Designing a nanobody against an HD-GYP domain-containing protein

An aspartate on one helix places a negative charge beside a stretch of leucine, isoleucine and valine side chains. This is the site on our target, the HD-GYP domain-containing protein of Paenibacillus abyssi, that a 115-residue nanobody faces. Nothing here is measured: every structure and every effect on binding is a computer prediction.

Target sequence: MCNLQDLFFDYVLAFAKIINVRDPYTWSHSKNVAAYSYMIGELLGLNEEEKFNLYLGALLHDIGKAGVPESILNKNGRLSADEWVVMKEHTTIGYSLLRDEVQFNERGITDVVLHHHERFDGKGYPHGLKGDQLLLAARIVAVADGFDAMTTNRSYRYARDKCEAARELLHNAGTQYDPVIAQVFADYILNSKPVIHAALSHSY

Starting nanobody: QVQLVESGGGLVQAGGSLRLSCAASGFTFSSYHMAWYRQAPGKEREWVAAINPSGDIIKYADSVKGRFTISRDNAKNTVYLQMNSLKPEDTAVYYCYVLVRRGYWGQGTQVTVSA

Numbering runs sequentially along each chain, without an antibody scheme. Each step makes substitutions in the current lead, the best nanobody so far.

With V100I, in CDR3, is the nanobody predicted to hold the target better or worse? The binder's V100 only grazes target L44. Better, most likely, and the variant becomes the current lead. I100 also just grazes L44, so the contacts do not explain the gain.

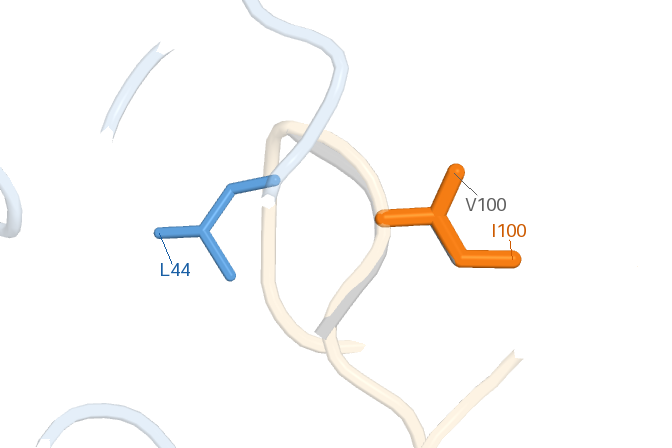
V100I near target L44, with the old side chain gray, the new one orange and target residues blue. In every panel, a dashed line is a polar contact in that particular model; a bond that most other predictions lack is treated as absent in the text.

Which ranks higher, I51N/R101Q or the current lead? The binder's I51, in CDR2, brushes target Q183. Its R101, in CDR3, forms a backbone-to-backbone hydrogen bond with target L44, rests against G45 and L46, and makes a salt bridge with E50. The lead is predicted to bind more strongly. N51 still brushes Q183, and Q101 keeps the backbone bond and L46 but loses G45 and the salt bridge. Losing that charge pair is a plausible cost, though N51 may contribute.

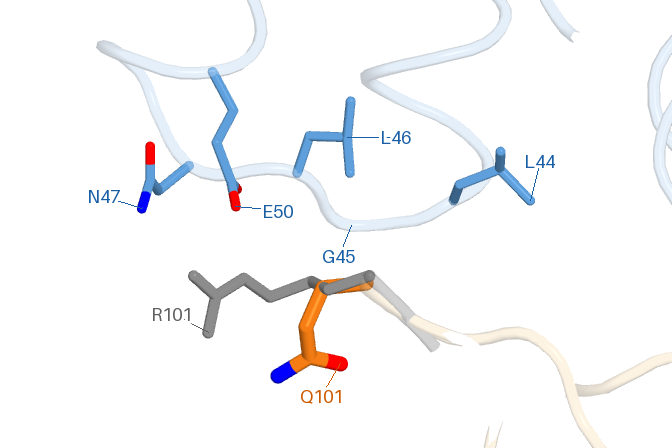
R101Q with target L44, G45, L46 and E50.

Would swapping the lead for I58Q improve our hit? The binder's I58, in CDR2, has only a glancing contact with target Q183. No, the prediction is a large setback. Q58 makes no lasting contact, binder N52 loses its hydrogen bond to target D187, and binder I57 loses both target L170 and its backbone bond to Q183. The isoleucine probably helps hold CDR2 in shape.

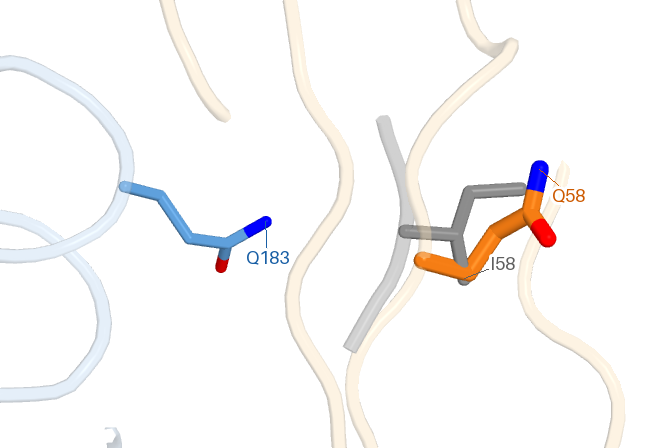
I58Q near target Q183.

How does I57S/L99F rate as a modification? The binder's I57 lies against target L170, Q183 and D187, with a backbone bond to Q183. Its L99, in CDR3, nestles among target L44, L136, V180 and I181. Very harmful, most likely. The model can no longer place the nanobody reliably. Serine may offer too little nonpolar surface, or phenylalanine too much bulk; the pair does not separate these explanations.

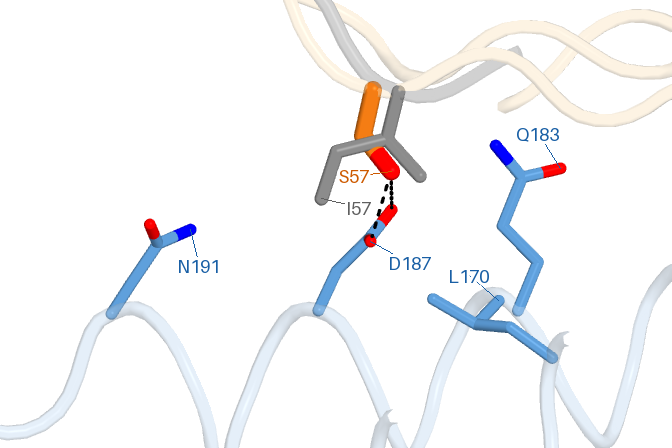
I57S with target L170, Q183, D187 and N191.

Should R101T count as a gain-of-binding variant? It replaces the binder arginine that runs along target L44, G45 and L46 and pairs with E50. No, it is predicted to lose heavily, and no dependable complex emerges. The Q101 variant stayed docked without the salt bridge, so charge is probably only part of the story. Short, branched threonine may also fit this loop poorly.

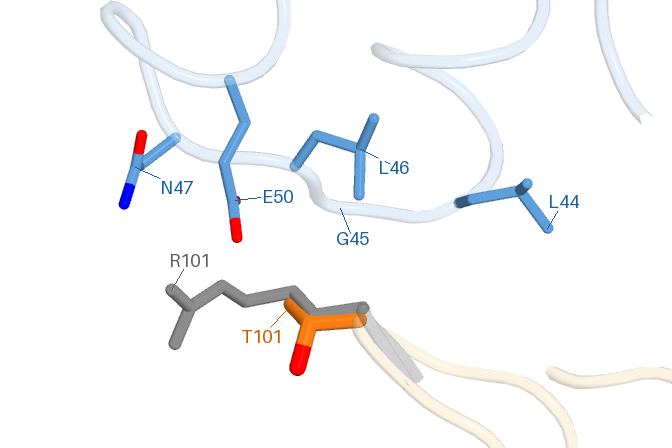
R101T with target L44, G45, L46 and E50.

Is binding expected to get better or worse with L99Y/R101N? The binder's L99 occupies the hydrophobic pocket of target L44, L136, V180 and I181, while R101 reaches target E50. Much worse, most likely, with the binding position left uncertain. Tyrosine could crowd the pocket, and asparagine lacks arginine's length and charge. Either might be responsible.

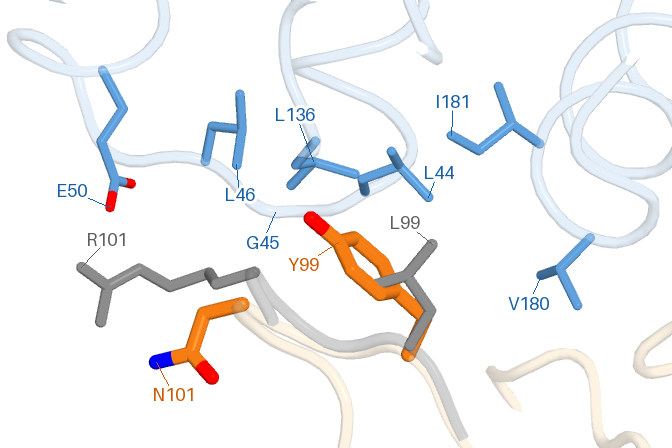
L99Y/R101N laid onto the earlier design's pose, with target L44, L46, E50, L136, V180 and I181.

Rank I57F/Y97L against the current lead: which binds more strongly? The binder's I57 spans target L170, Q183 and D187, and Y97, at the base of CDR3, leans on target V180. The lead appears far stronger in the model. F57 keeps the backbone bond and D187 but trades its packing against L170 and Q183 for L190. L97 scarcely reaches V180, and binder R101 loses target L46. Both changes may loosen the fit.

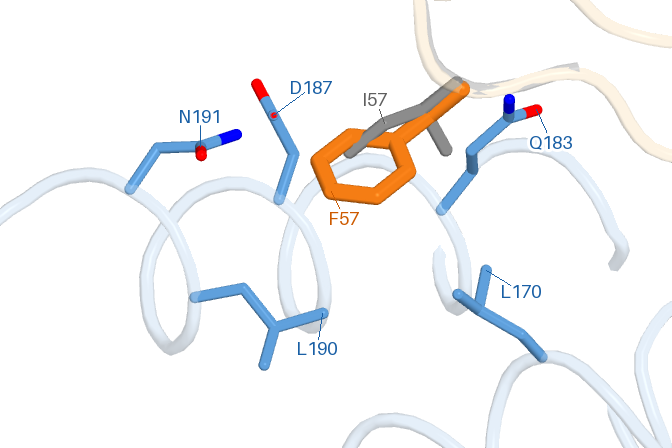
I57F with target L170, Q183, D187 and L190.

Would moving to P53K be an improvement? The binder's P53, in CDR2, is just within reach of target D187. No, a predicted setback. K53 forms no salt bridge and still only skims D187. Binder Y37 and W47 pick up target F120, but H33 and I57 lose contact with D187, and N52 loses its hydrogen bond there. Proline's rigidity may help position these neighbors.

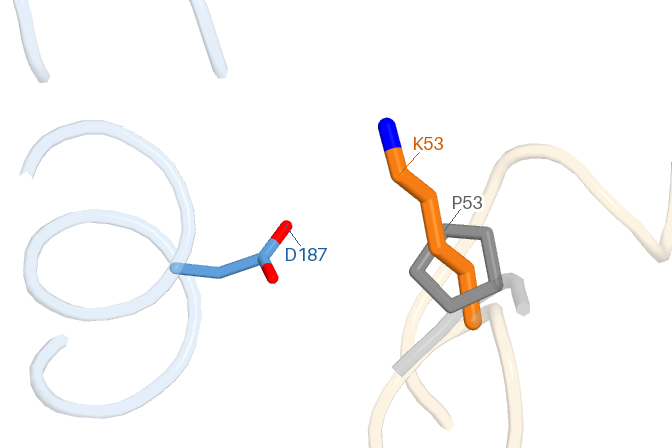
P53K near target D187.

How would you rate I57M/Y97W? The binder's I57 meets target L170, Q183 and D187, and Y97 covers target V180. Strongly harmful, the model suggests. Yet M57 and W97 retain their predecessors' contacts. Binder H33 trades target D187 for V180, and K59 gains target A173. These modest shifts do not account for so large a drop.

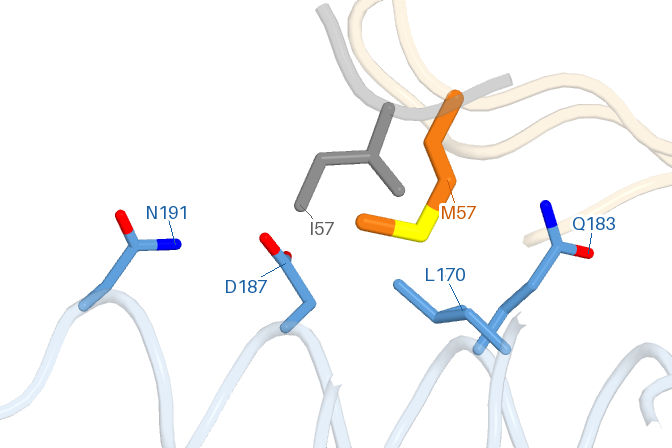
I57M with target L170, Q183, D187 and N191.

Is N52D a gain-of-binding variant? The binder's N52, in CDR2, hydrogen-bonds to target D187. No, a large loss is predicted. D52 puts a negative charge close to that aspartate, and although binder H33 gains a hydrogen bond to D187, I57 loses contact with it. Asparagine and aspartate are similar in size, so repulsion and the loss of a hydrogen-bond donor are the likely causes.

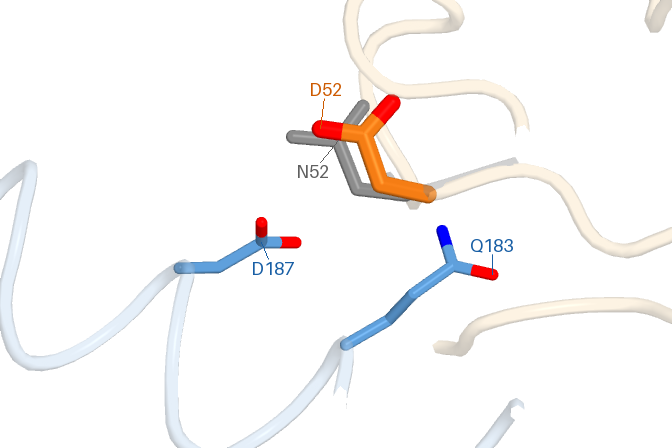
N52D with target Q183 and D187.

Can you tell whether the Y97H variant fares better or worse against the target? The binder's Y97 rests its ring on target V180. Far worse, according to the prediction. H97 hardly reaches V180, binder R101 loses target L46, and binder H33 slips off target D187. The smaller, more polar ring probably covers the valine poorly. Size may not be everything, since the variant with W97 also fell, albeit with a second substitution.

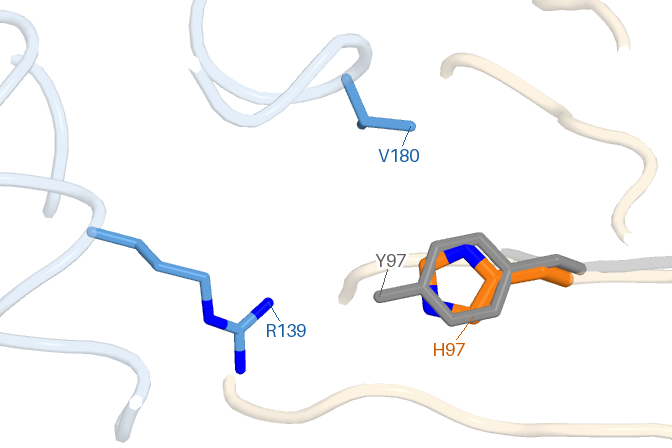
Y97H with target R139 and V180.

Which binds more strongly, N52R or the current lead? Again the substitution replaces the binder asparagine that bonds to target D187. The lead, by a wide predicted margin. The variant finds no convincing position on the target. An opposite charge should attract D187, but arginine may be too long for a space that suits a small, neutral amide.

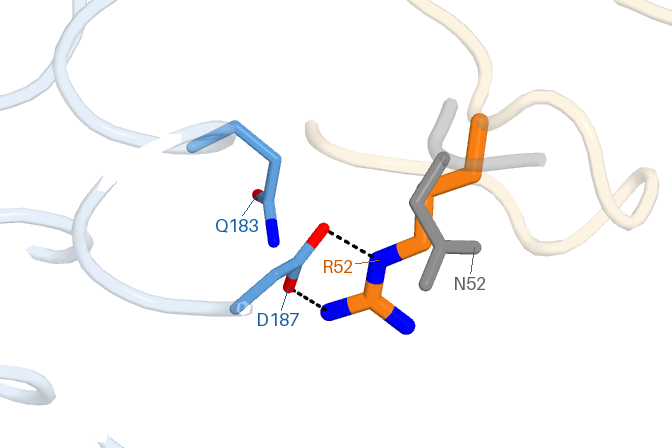
N52R with target Q183 and D187.

Would Y97W/L99V improve on the lead? The binder's Y97 and L99 share target V180, and L99 also meets L44, L136 and I181. No, it is modelled as a major setback, with no trustworthy docking arrangement. W97 appeared earlier in a variant that stayed docked, which casts suspicion on valine being too short for the pocket, without proving it.

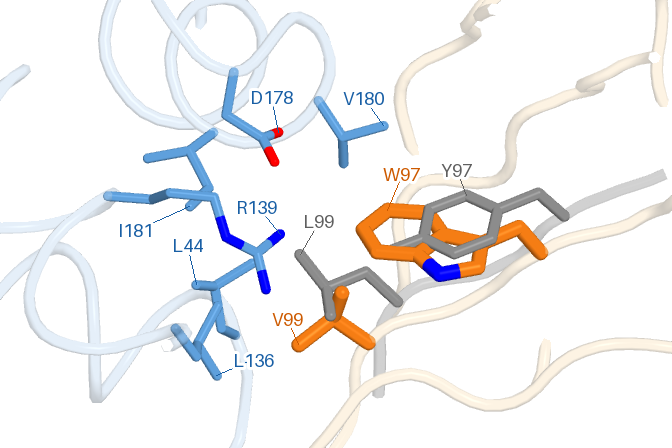
Y97W/L99V with target L44, L136, V180 and I181.

Is K59V/L99Y beneficial, harmful or neutral? The binder's K59, in CDR2, lies along target L170 and hydrogen-bonds to its backbone, while L99 sits in the hydrophobic pocket. Very harmful, most likely, and the model cannot settle on a complex. Valine cannot make lysine's side-chain bond, but both variants carrying Y99 lose their placement, so crowding of the pocket is a reasonable suspect.

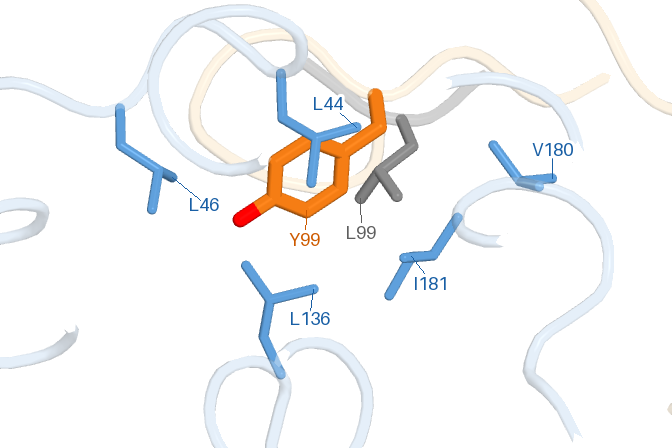
L99Y with target L44, L136, V180 and I181.

Should Y32R be considered a gain-of-binding variant? The binder's Y32, in CDR1, has no consistent contact with the target. Yes, it gains predicted binding and joins V100I in the current lead. R32 lightly touches target L43 and L44. Its long, flexible side chain may reach the end of their helix, where backbone carbonyls can welcome a positive group, though the contact is slight.

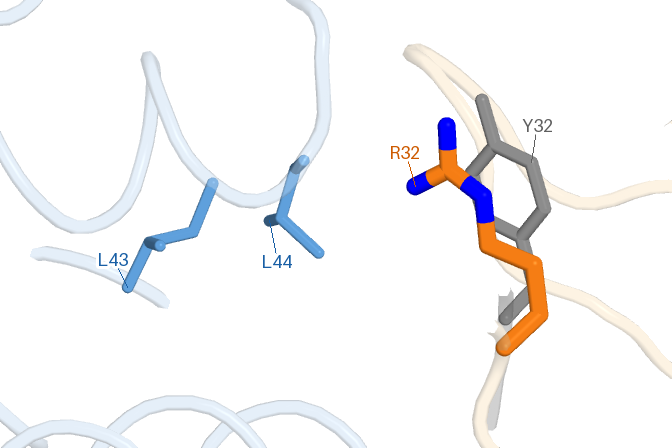
Y32R near target L43 and L44.

Will binding get better or worse with L99Q? The binder's L99 is surrounded by target L44, L136, V180 and I181. Much worse, most likely, and the nanobody's placement becomes unreliable. This substitution isolates position 99. Burying a polar amide among hydrocarbon side chains probably costs hydrogen bonds to water that the pocket cannot replace.

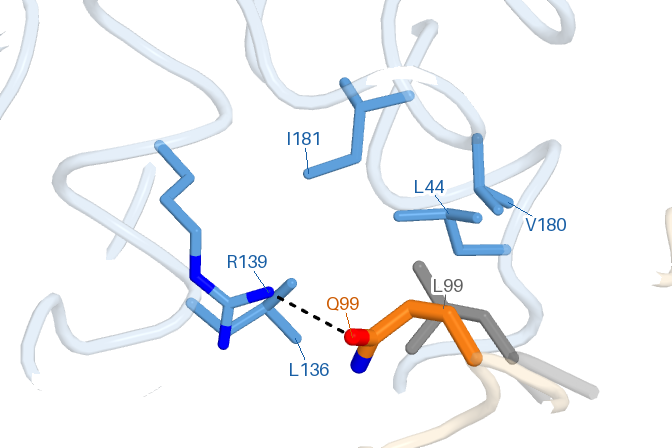
L99Q with target L44, L136, V180 and I181.

How does R32Q/H33N rank against the current lead? The binder's R32 brushes target L43 and L44. Its CDR1 neighbor H33 lies against target Q183, V184 and D187 and hydrogen-bonds to D187. The lead is predicted to bind far more strongly. Q32 drifts out of contact, and N33 keeps only V184. Both replacements are smaller and probably lack reach, but their shares of the loss are unknown.

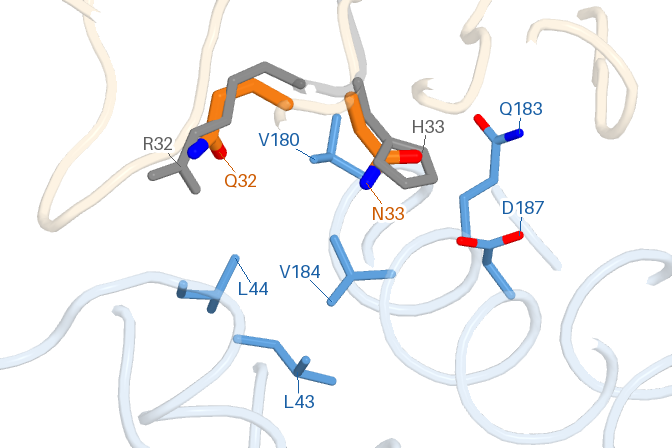
R32Q/H33N with target L43, L44, Q183, V184 and D187.

Would swapping the lead for G55S/D56S improve our hit? Neither binder residue, both in CDR2, keeps contact with the target. Yes, a predicted improvement, and both substitutions are kept. The serines also stay clear of the target, while binder N52 gains packing against target D187 and K59 loses its bond to the backbone of target L170. Removing a negative charge from the loop facing D187 may help, as may a change in loop shape; neither substitution is tested alone.

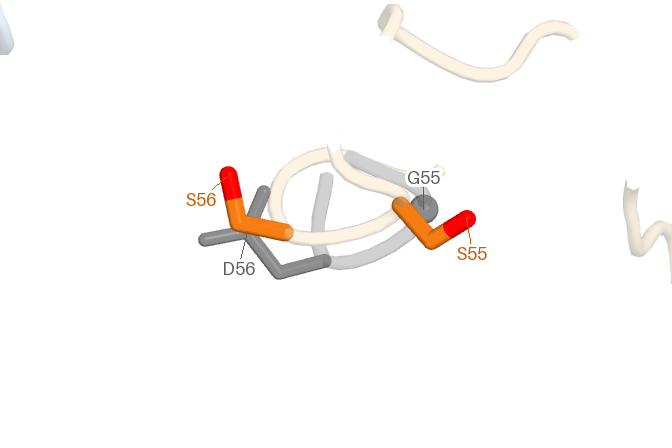
G55S/D56S, with no target residue close enough to be drawn.

The best design overall carries Y32R/G55S/D56S/V100I. It is predicted to bind far better than the starting nanobody, and its interface is modelled with confidence. In that model, binder R32 hydrogen-bonds to the backbone of target L43. The framework contributes too: binder E44 forms a salt bridge with target K130, and binder W47 rests against target G174 and P179.

Final nanobody: QVQLVESGGGLVQAGGSLRLSCAASGFTFSSRHMAWYRQAPGKEREWVAAINPSSSIIKYADSVKGRFTISRDNAKNTVYLQMNSLKPEDTAVYYCYVLIRRGYWGQGTQVTVSA

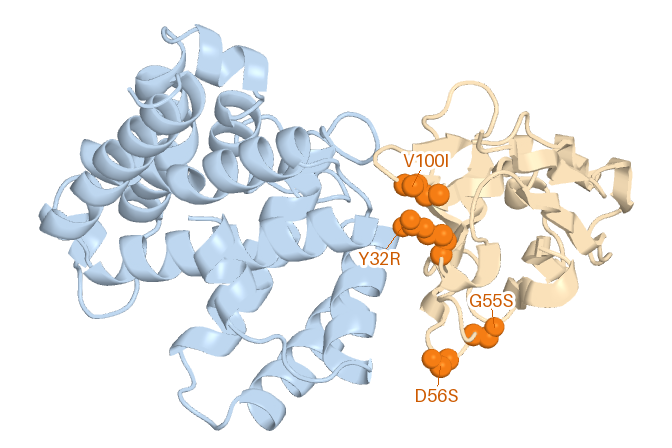
The whole final complex, with the target pale blue, the binder pale orange and side chains that differ from the start as orange spheres.

What does this target want from a binder? The predictions favor leucine at binder position 99, in the pocket of target L44, L136, V180 and I181, with tyrosine at 97 covering V180. Every variant with an aromatic, shorter or polar residue at 99 fares badly, though only glutamine is tested alone. At target D187 they favor histidine at binder position 33 and a small, neutral hydrogen-bond donor, asparagine, at 52, with isoleucine at 57 bridging to target L170 and Q183. At the edge of the site, they favor arginine at binder position 101 for target E50 and at 32 for the backbone of target L43.

Positions with little contact matter as well: the predictions favor keeping the binder's P53 and I58, with isoleucine at 100 and the serine pair at 55 and 56. They argue against a negative charge or a long arginine at 52, a short side chain at 101, and a polar group in the hydrophobic pocket.